# Fitting a nanobody to an SCP2 domain protein

The surface this nanobody covers is mostly helical, with a stretch of strand and some loop alongside. It belongs to an SCP2 domain-containing protein from Pseudomonadota. The structures are models, and every effect on binding is calculated, not measured.

Target sequence: MSRPAKYVQGSPGWFDMIGALLCEAIAQEGPDPHLEWSFVERYSDGFELAPGLIQGIRLDIRSGEARYRVGVGREEAGDATVDVTSATARELNRLPQAEPGFDRMMAAALAAGSLRIEGDLTPIAAALSKTHDEIVARTV

Starting nanobody: QVQLVESGGGLVQAGGSLRLSCAASGSGSFIFRYGWYRQAPGKQRELVAAINFFGRKKYADSVKGRFTLSRDNAKNTVYLQMNSLKPEDTAVYYCNVRSPGTYWGQGTQVTVSS

This is the structural model for those sequences.
Amino acid sequence: MSRPAKYVQGSPGWFDMIGALLCEAIAQEGPDPHLEWSFVERYSDGFELAPGLIQGIRLDIRSGEARYRVGVGREEAGDATVDVTSATARELNRLPQAEPGFDRMMAAALAAGSLRIEGDLTPIAAALSKTHDEIVARTV
Amino acid sequence: QVQLVESGGGLVQAGGSLRLSCAASGSGSFIFRYGWYRQAPGKQRELVAAINFFGRKKYADSVKGRFTLSRDNAKNTVYLQMNSLKPEDTAVYYCNVRSPGTYWGQGTQVTVSS
């Protein structure tokens, strides 16, 4: 039985894997068909993946459907925005959700400002929960 | 920036039930973790139950099977259902939230008479 493919954290392929997993999870949830909502995660210290686009991902939910784009503008924001250092993102993605260290790392990052969250993440919260451990498993 | 409104405490006979609630409001809508702590006279404050944003729950051993934590993300509210209450559960119960920062409620008294 083959092992799942693994992706280097922060690479374009890694963000593509995340976007695919999140869109699959959102499709299974069946979001409100009237919801129009957007999510951006960007690395505050991110380097360019393409001209004008740094490490990050944008996800849009519209008419019950989710789509994503790899790479975001340095000041691009959605209705909810996660701004995180690459180091903090790496540490969080080494920890499965159930590990006691996951909650401690999240709390420390929020307190230190290396993780900042603006807006209401509720529309994506279930998808994030369902996909986190799979993302950890596929990350190097 | 986060304000907490606790309710549901009171006096109850042993074996009875109470339901605590904690509603969070303020400029920061993202709350990573809700918790209930309690402090009995002469004792240190202890964790009773917690739930993170993703729904993972943790309970103190002394309350497992009797207390149930639930959350309503749309209302930014967490509930603690306390069943089969014992005199040992008598304490001030504090709501705690983690977001950018740590915030505490004022506390609500729970008194369980024998």
């Amino acid at each position: 039985m083959s092992r799942p493919a693994k992706y280097v954290q922060g690479s374009p392929g890694w963000f593509d894997m995340i976007g695919a997993l999140l869109c699959e999870a959102i499709a299974q949830e069946g979001p409100d068909p009237h919801l129009e909502w957007s999510f951006v995660e960007r690395y505050s210290d991110g380097f360019e993946l393409a001209p004008g686009l740094i490490q990050g991902i944008r996800l849009d939910i519209r008419s019950g459907e989710a789509r994503y784009r790899v790479g975001v503008g340095r000041e691009e924001a959605g209705d909810a925005t996660v701004d995180v250092t690459s180091a903090t993102a790496r540490e969080l993605n080494r920890l499965p959700q159930a590990e006691p260290g996951f909650d401690r790392m999240m709390a420390a990052a929020l307190a230190a400002g290396s993780l900042r969250i603006e807006g209401d993440l509720t529309p994506i919260a279930a998808a994030l929960s369902k996909t986190h451990d799979e993302i950890v498993a596929r990350t190097v | 920036q986060v304000q907490l409104v606790e309710s549901g405490g009171g006096l109850v006979q042993a074996g009875g039930s109470l339901r605590l609630s904690c509603a969070a409001s303020g400029s920061g809508s993202f709350i990573f973790r809700y918790g209930w702590y309690r402090q009995a006279p002469g004792k240190q404050r202890e964790l009773v139950a917690a739930i993170n944003f993703f729904g993972r729950k943790k309970y103190a051993d002394s309350v497992k099977g009797r207390f149930t934590l639930s959350r309503d993300n749309a209302k930014n509210t967490v509930y603690l259902q306390m069943n089969s209450l014992k005199p040992e559960d008598t304490a001030v119960y504090y709501c705690n939230v983690r977001s950018p920062g740590t915030y505490w409620g004022q506390g609500t008294q729970v008194t369980v008479s024998s």

Numbering runs sequentially along each chain, not by an antibody scheme. Each step makes one or more swaps in the parent, the best design so far. Swapped residues are always the binder's, and the residues they touch are the target's.

## 1. F32W and R56P

Problem: The starting nanobody has no reliable pose, so its contacts are unknown. What do F32W in CDR1 and R56P in CDR2 do?

Solution: The pair is predicted to boost binding greatly and makes the new parent. W32 rests against the target's F102, D103, M106 and L110 and hydrogen-bonds to D103, while P56 only grazes Q97. The broad indole ring plausibly provides an anchor, though neither swap is tested alone.

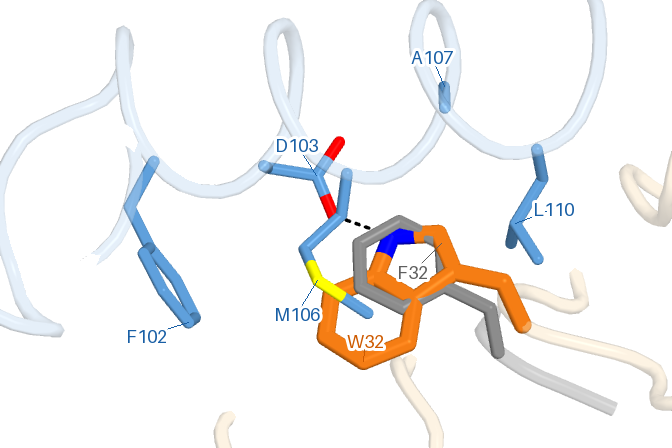
F32W by the target's F102, D103, M106 and L110, with the old side chain gray, the new one orange and target residues blue. Only one of the repeated predictions is pictured each time, with dashes for its possible hydrogen bonds; the text follows the consensus of the predictions, so the two can differ.

## 2. F30V, F53Y, R98Y and P100G

Problem: F30 lies against L110, I117 and L121, and F53 against L121 and A125. In CDR3, R98 brushes D103, and P100 brushes L110 and A111. How do F30V, F53Y, R98Y and P100G fare together?

Solution: They come out behind in the prediction and are dropped. The pose shifts, V30 makes no lasting contact and Y53 keeps only L121, although Y98 gains D103 and A107. Valine may be too short for position 30, but any of these swaps could contribute.

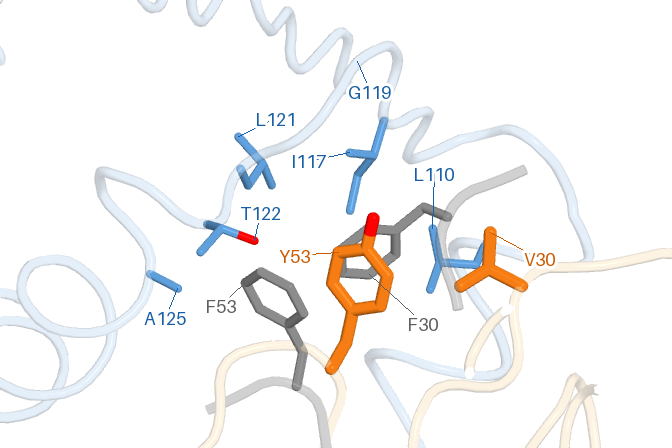
F53Y and F30V near the target's L110, I117, L121 and A125.

## 3. P56N

Problem: P56 only grazes Q97. What does P56N change?

Solution: The variant is predicted to bind better and becomes the parent. N56 hydrogen-bonds to Q97, which proline's side chain cannot do. The binder's N52 also gains a hydrogen bond to D103, and its F54 reaches Q97 and H132, suggesting that CDR2 settles more closely.

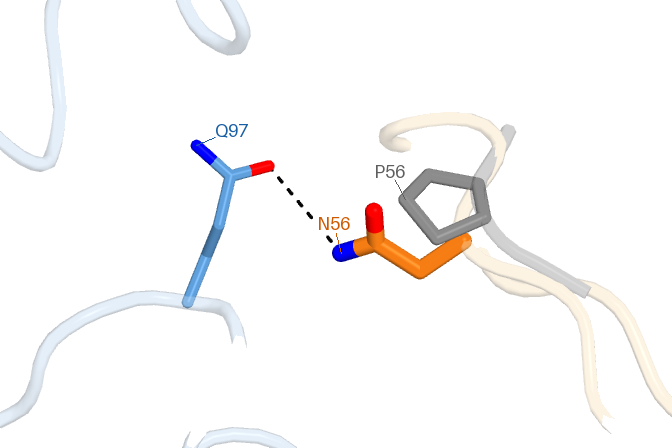
P56N beside the target's Q97.

## 4. R98V and T102V

Problem: Neither R98 nor T102 in CDR3 holds a lasting contact in this parent. Do R98V and T102V matter?

Solution: Together they are predicted to be beneficial, and both are kept. V98 packs against A107, while V102 stays off the target. A compact nonpolar group likely suits alanine's methyl, though the two swaps cannot be separated.

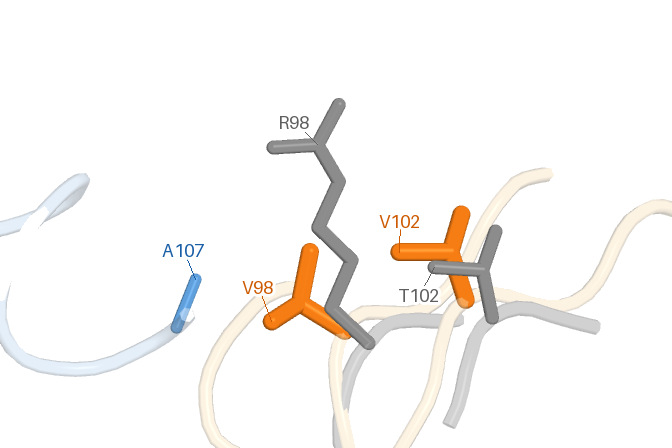
R98V and T102V with the target's A107.

## 5. S29E, R33I, K57A and G101N

Problem: R33 in CDR1 skims D103, G101 skims A111, and S29 and K57 make no stable contact. What follows from S29E, R33I, K57A and G101N?

Solution: This set comes out ahead in the prediction and is carried forward. Of the new residues, only I33 holds a contact, against D103. The binder's W32 moves its hydrogen bond to D103's backbone and gains A107, and P100 settles onto L110. Snugger packing may explain the gain, with no single swap creditable.

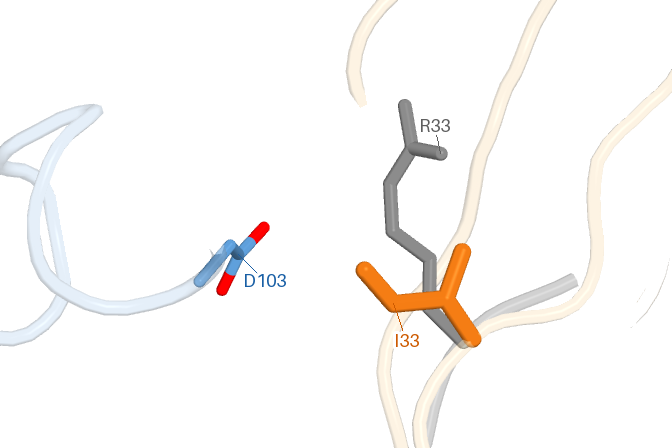
R33I beside the target's D103.

## 6. F30Y

Problem: F30 sits against L110, I117 and L121. What happens when F30Y adds a hydroxyl?

Solution: Binding is predicted to diminish sharply, so the parent stays. Y30 loses L110, while the binder's W32 loses A107 and its backbone hydrogen bond, bonding to D103's side chain instead. The hydroxyl probably fits poorly among these greasy residues and disturbs CDR1.

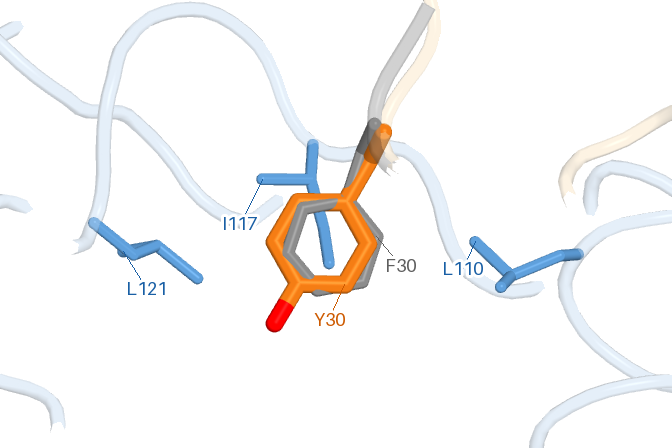
F30Y among the target's L110, I117 and L121.

## 7. F30Y, W32Y, I33Y and N52S

Problem: F30 covers the patch around I117, W32 spans F102 to L110, and I33 and N52 both meet D103. What comes of F30Y, W32Y, I33Y and N52S?

Solution: The combination is predicted to be strongly deleterious and is discarded. No reliable pose remains to interpret. F30Y is costly alone, so the other swaps cannot be judged individually.

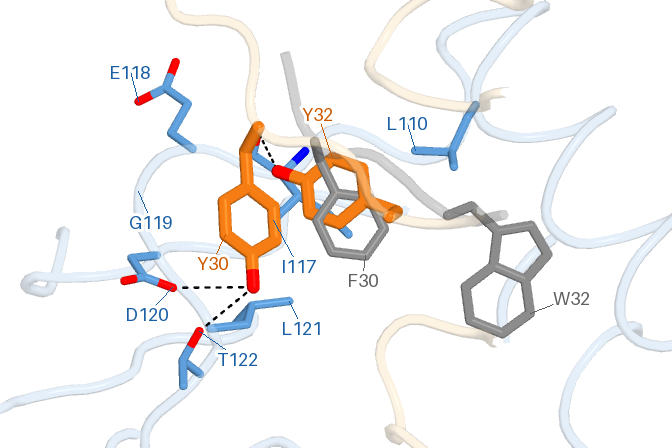
W32Y and F30Y near the target's L110, I117 and L121.

## 8. N52K and P100F

Problem: N52 packs against and hydrogen-bonds to D103, while P100 rests on L110. How do N52K and P100F compare?

Solution: The variant falls far behind in the prediction and is set aside. K52 forms a salt bridge with D103 and a hydrogen bond to Q97's backbone, and F100 keeps L110. However, the binder's F30 loses L121 and W32 loses its hold on D103. The bulkier residues may displace these neighbors at a cost the salt bridge cannot repay.

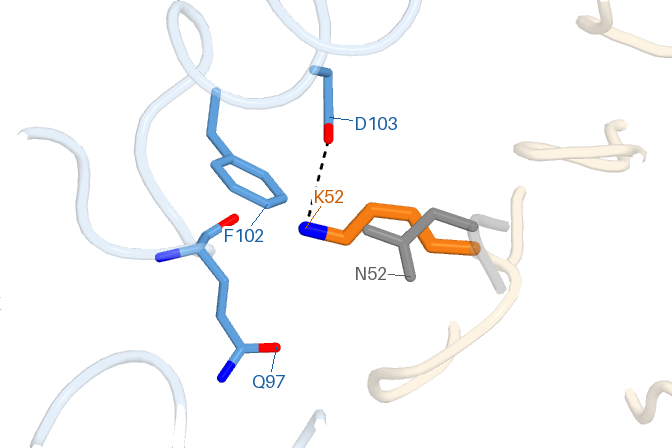
N52K near the target's Q97, F102 and D103.

## 9. F54R

Problem: F54 in CDR2 nestles among Q97, F102, L128, S129 and H132. What is the effect of F54R?

Solution: It is predicted to bind much worse and is not kept. R54 retains only L128 and S129, the pose shifts, and the binder's N56 loses its bond to Q97. A flexible, charged chain seems a poor replacement for a flat nonpolar ring here.

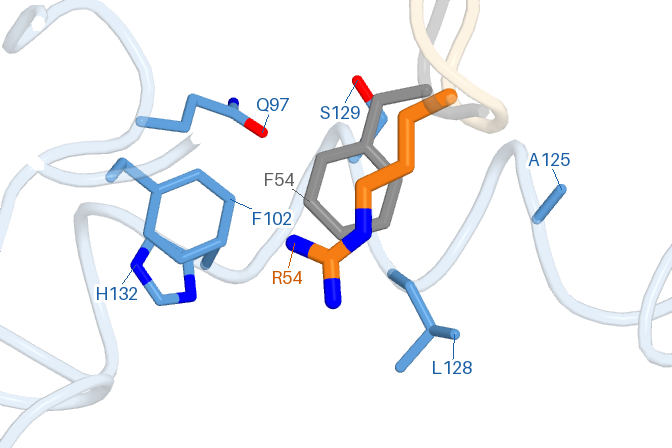
F54R with the target's Q97, F102, L128, S129 and H132.

## 10. F53I

Problem: F53 leans on L121 and A125. How does F53I fare?

Solution: The swap is predicted to be deleterious, leaving the parent in place. I53 only brushes those residues, and the binder's W32 slips as in step 6. Isoleucine is nonpolar too, but probably lacks the ring's reach.

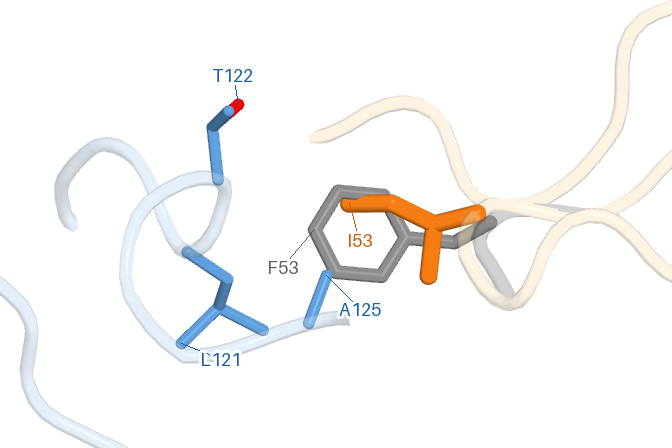
F53I beside the target's L121, T122 and A125.

## 11. N52H and F54L

Problem: N52 bonds to D103, and F54 occupies the site between F102 and L128. What do N52H and F54L do?

Solution: They are predicted to diminish binding severely and are dropped. The model finds no trustworthy pose. Leucine may underfill the site, or histidine may crowd D103, but this pair cannot show which.

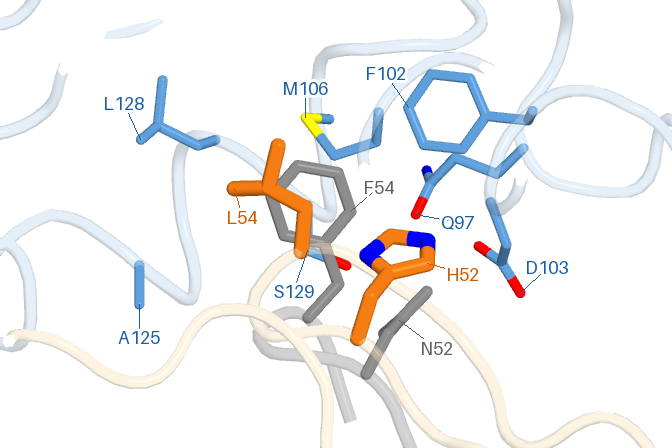
F54L and N52H near the target's F102, D103 and L128.

## 12. W32N and F53Y

Problem: W32 covers F102, D103, M106, A107 and L110, while F53 meets L121 and A125. What results from W32N with F53Y?

Solution: This variant is predicted to bind far worse, and the parent stands. N32 keeps only M106 and L110. Y53 holds its contacts and adds a hydrogen bond to T122's backbone, though the binder's N73 leaves T122. Losing the indole is the likelier cause, but it is not isolated.

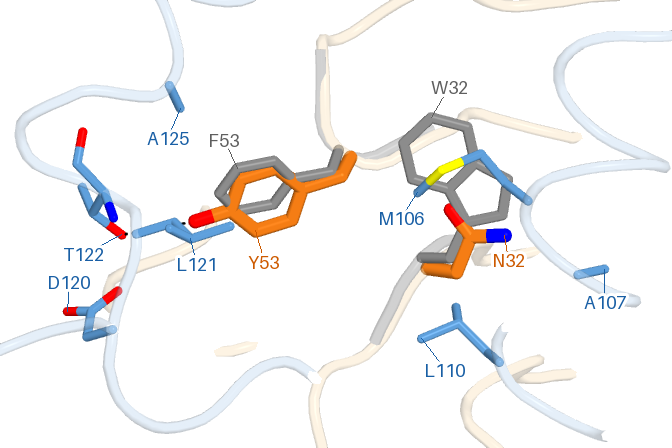
W32N and F53Y with the target's M106, L110, L121, T122 and A125.

## 13. F54T

Problem: F54 touches Q97, F102, L128, S129 and H132. What does F54T do there?

Solution: The prediction puts it far behind, and it is discarded. No dependable pose survives this single swap. Threonine is presumably too small and polar to bridge the site.

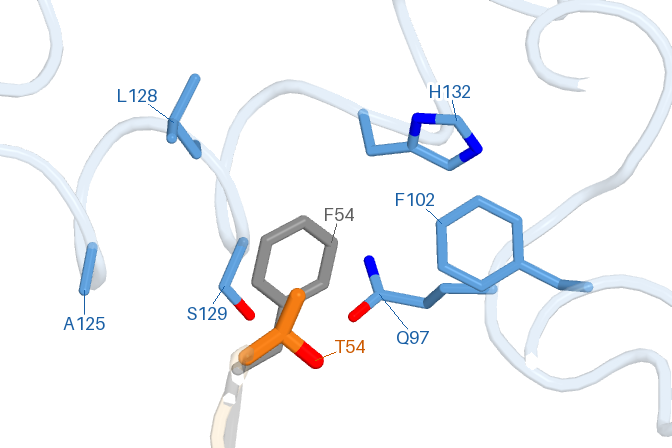
F54T, laid onto the parent's pose, among the target's Q97, F102, L128, S129 and H132.

## 14. S99Q

Problem: S99 in CDR3 lightly touches L110. What changes with S99Q?

Solution: The swap is predicted to be highly deleterious and is not adopted. Q99 skims A107 and L110, while the binder's W32 loses both, along with its bond to D103's backbone. The longer side chain appears to intrude on the tryptophan's space.

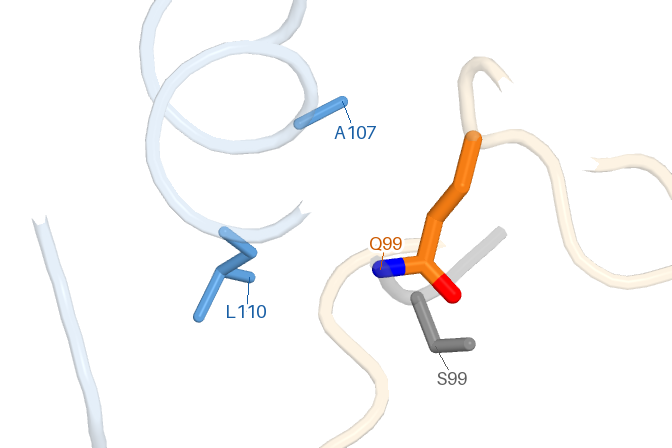
S99Q by the target's A107 and L110, with the old binder laid onto the new pose.

## 15. F30Y and F54N

Problem: F30 contacts L110, I117 and L121, and F54 the site around F102 and L128. How do F30Y and F54N fare?

Solution: Predicted binding is much worse, so neither is kept. The pose becomes unreliable. Both swaps put polar groups where phenylalanine packs, consistent with steps 6 and 13, though their shares are unknown.

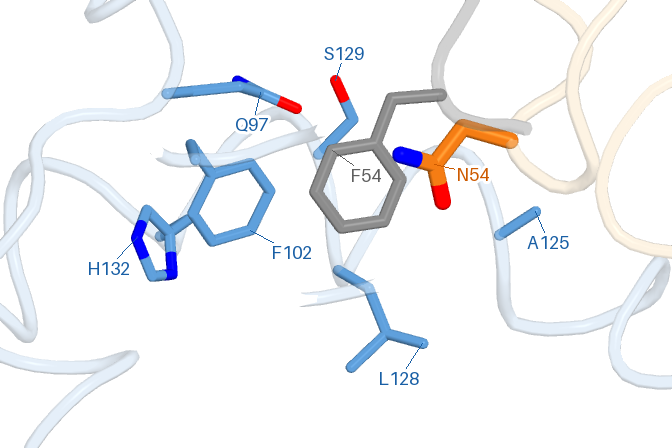
F54N with the target's Q97, F102, L128, S129 and H132.

## 16. F53M

Problem: F53 rests on L121 and A125. What does F53M do?

Solution: It comes out behind in the prediction, and the parent remains. M53 keeps L121 but loses A125, and the binder's W32 again slips off A107. As with isoleucine, being nonpolar seems insufficient without the ring's shape.

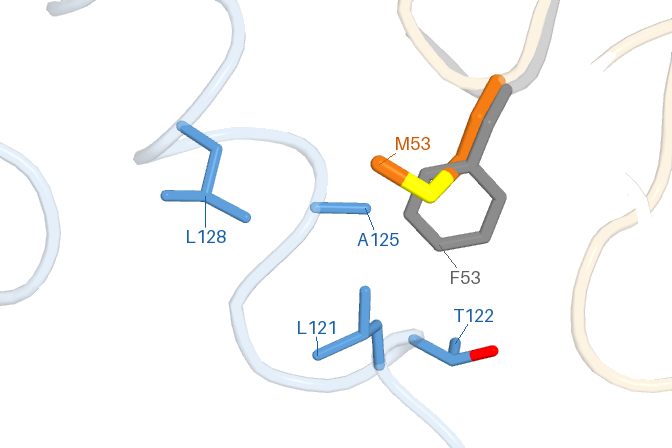
F53M near the target's L121 and A125.

## What this target wants from a binder

The best design comes from step 5 and is predicted to bind far better than the start, with a confidently modelled interface. It carries S29E, F32W, R33I, R56N, K57A, R98V, G101N and T102V.

Final nanobody: QVQLVESGGGLVQAGGSLRLSCAASGSGEFIWIYGWYRQAPGKQRELVAAINFFGNAKYADSVKGRFTLSRDNAKNTVYLQMNSLKPEDTAVYYCNVVSPNVYWGQGTQVTVSS

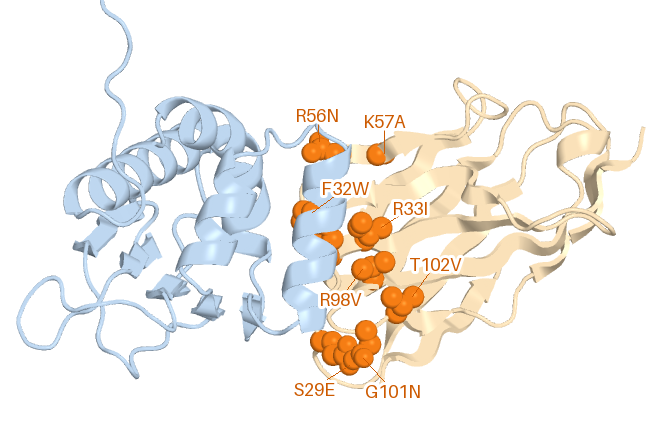
The final complex, with the target pale blue, the binder pale orange and side chains that differ from the start as orange spheres.

The predictions favor an aromatic core in the binder. Tryptophan at 32 lies along the target's helix from F102 to L110 and bonds to D103's backbone. Phenylalanines complete it: position 30 against L110, I117 and L121, position 53 against L121 and A125, and position 54 among Q97, F102, L128, S129 and H132.

Around that core, the favored design uses asparagines at 52 and 56 to hydrogen-bond to D103 and Q97. Its compact I33, V98 and P100 pack against D103, A107 and L110 respectively, and its framework residue N73 rests on T122.

The predictions argue against a hydroxyl at binder position 30, aliphatic replacements at 53, charged or small polar residues at 54, and enlarging serine 99 to glutamine. An extra salt bridge or hydrogen bond does not rescue the variants here that lose aromatic packing.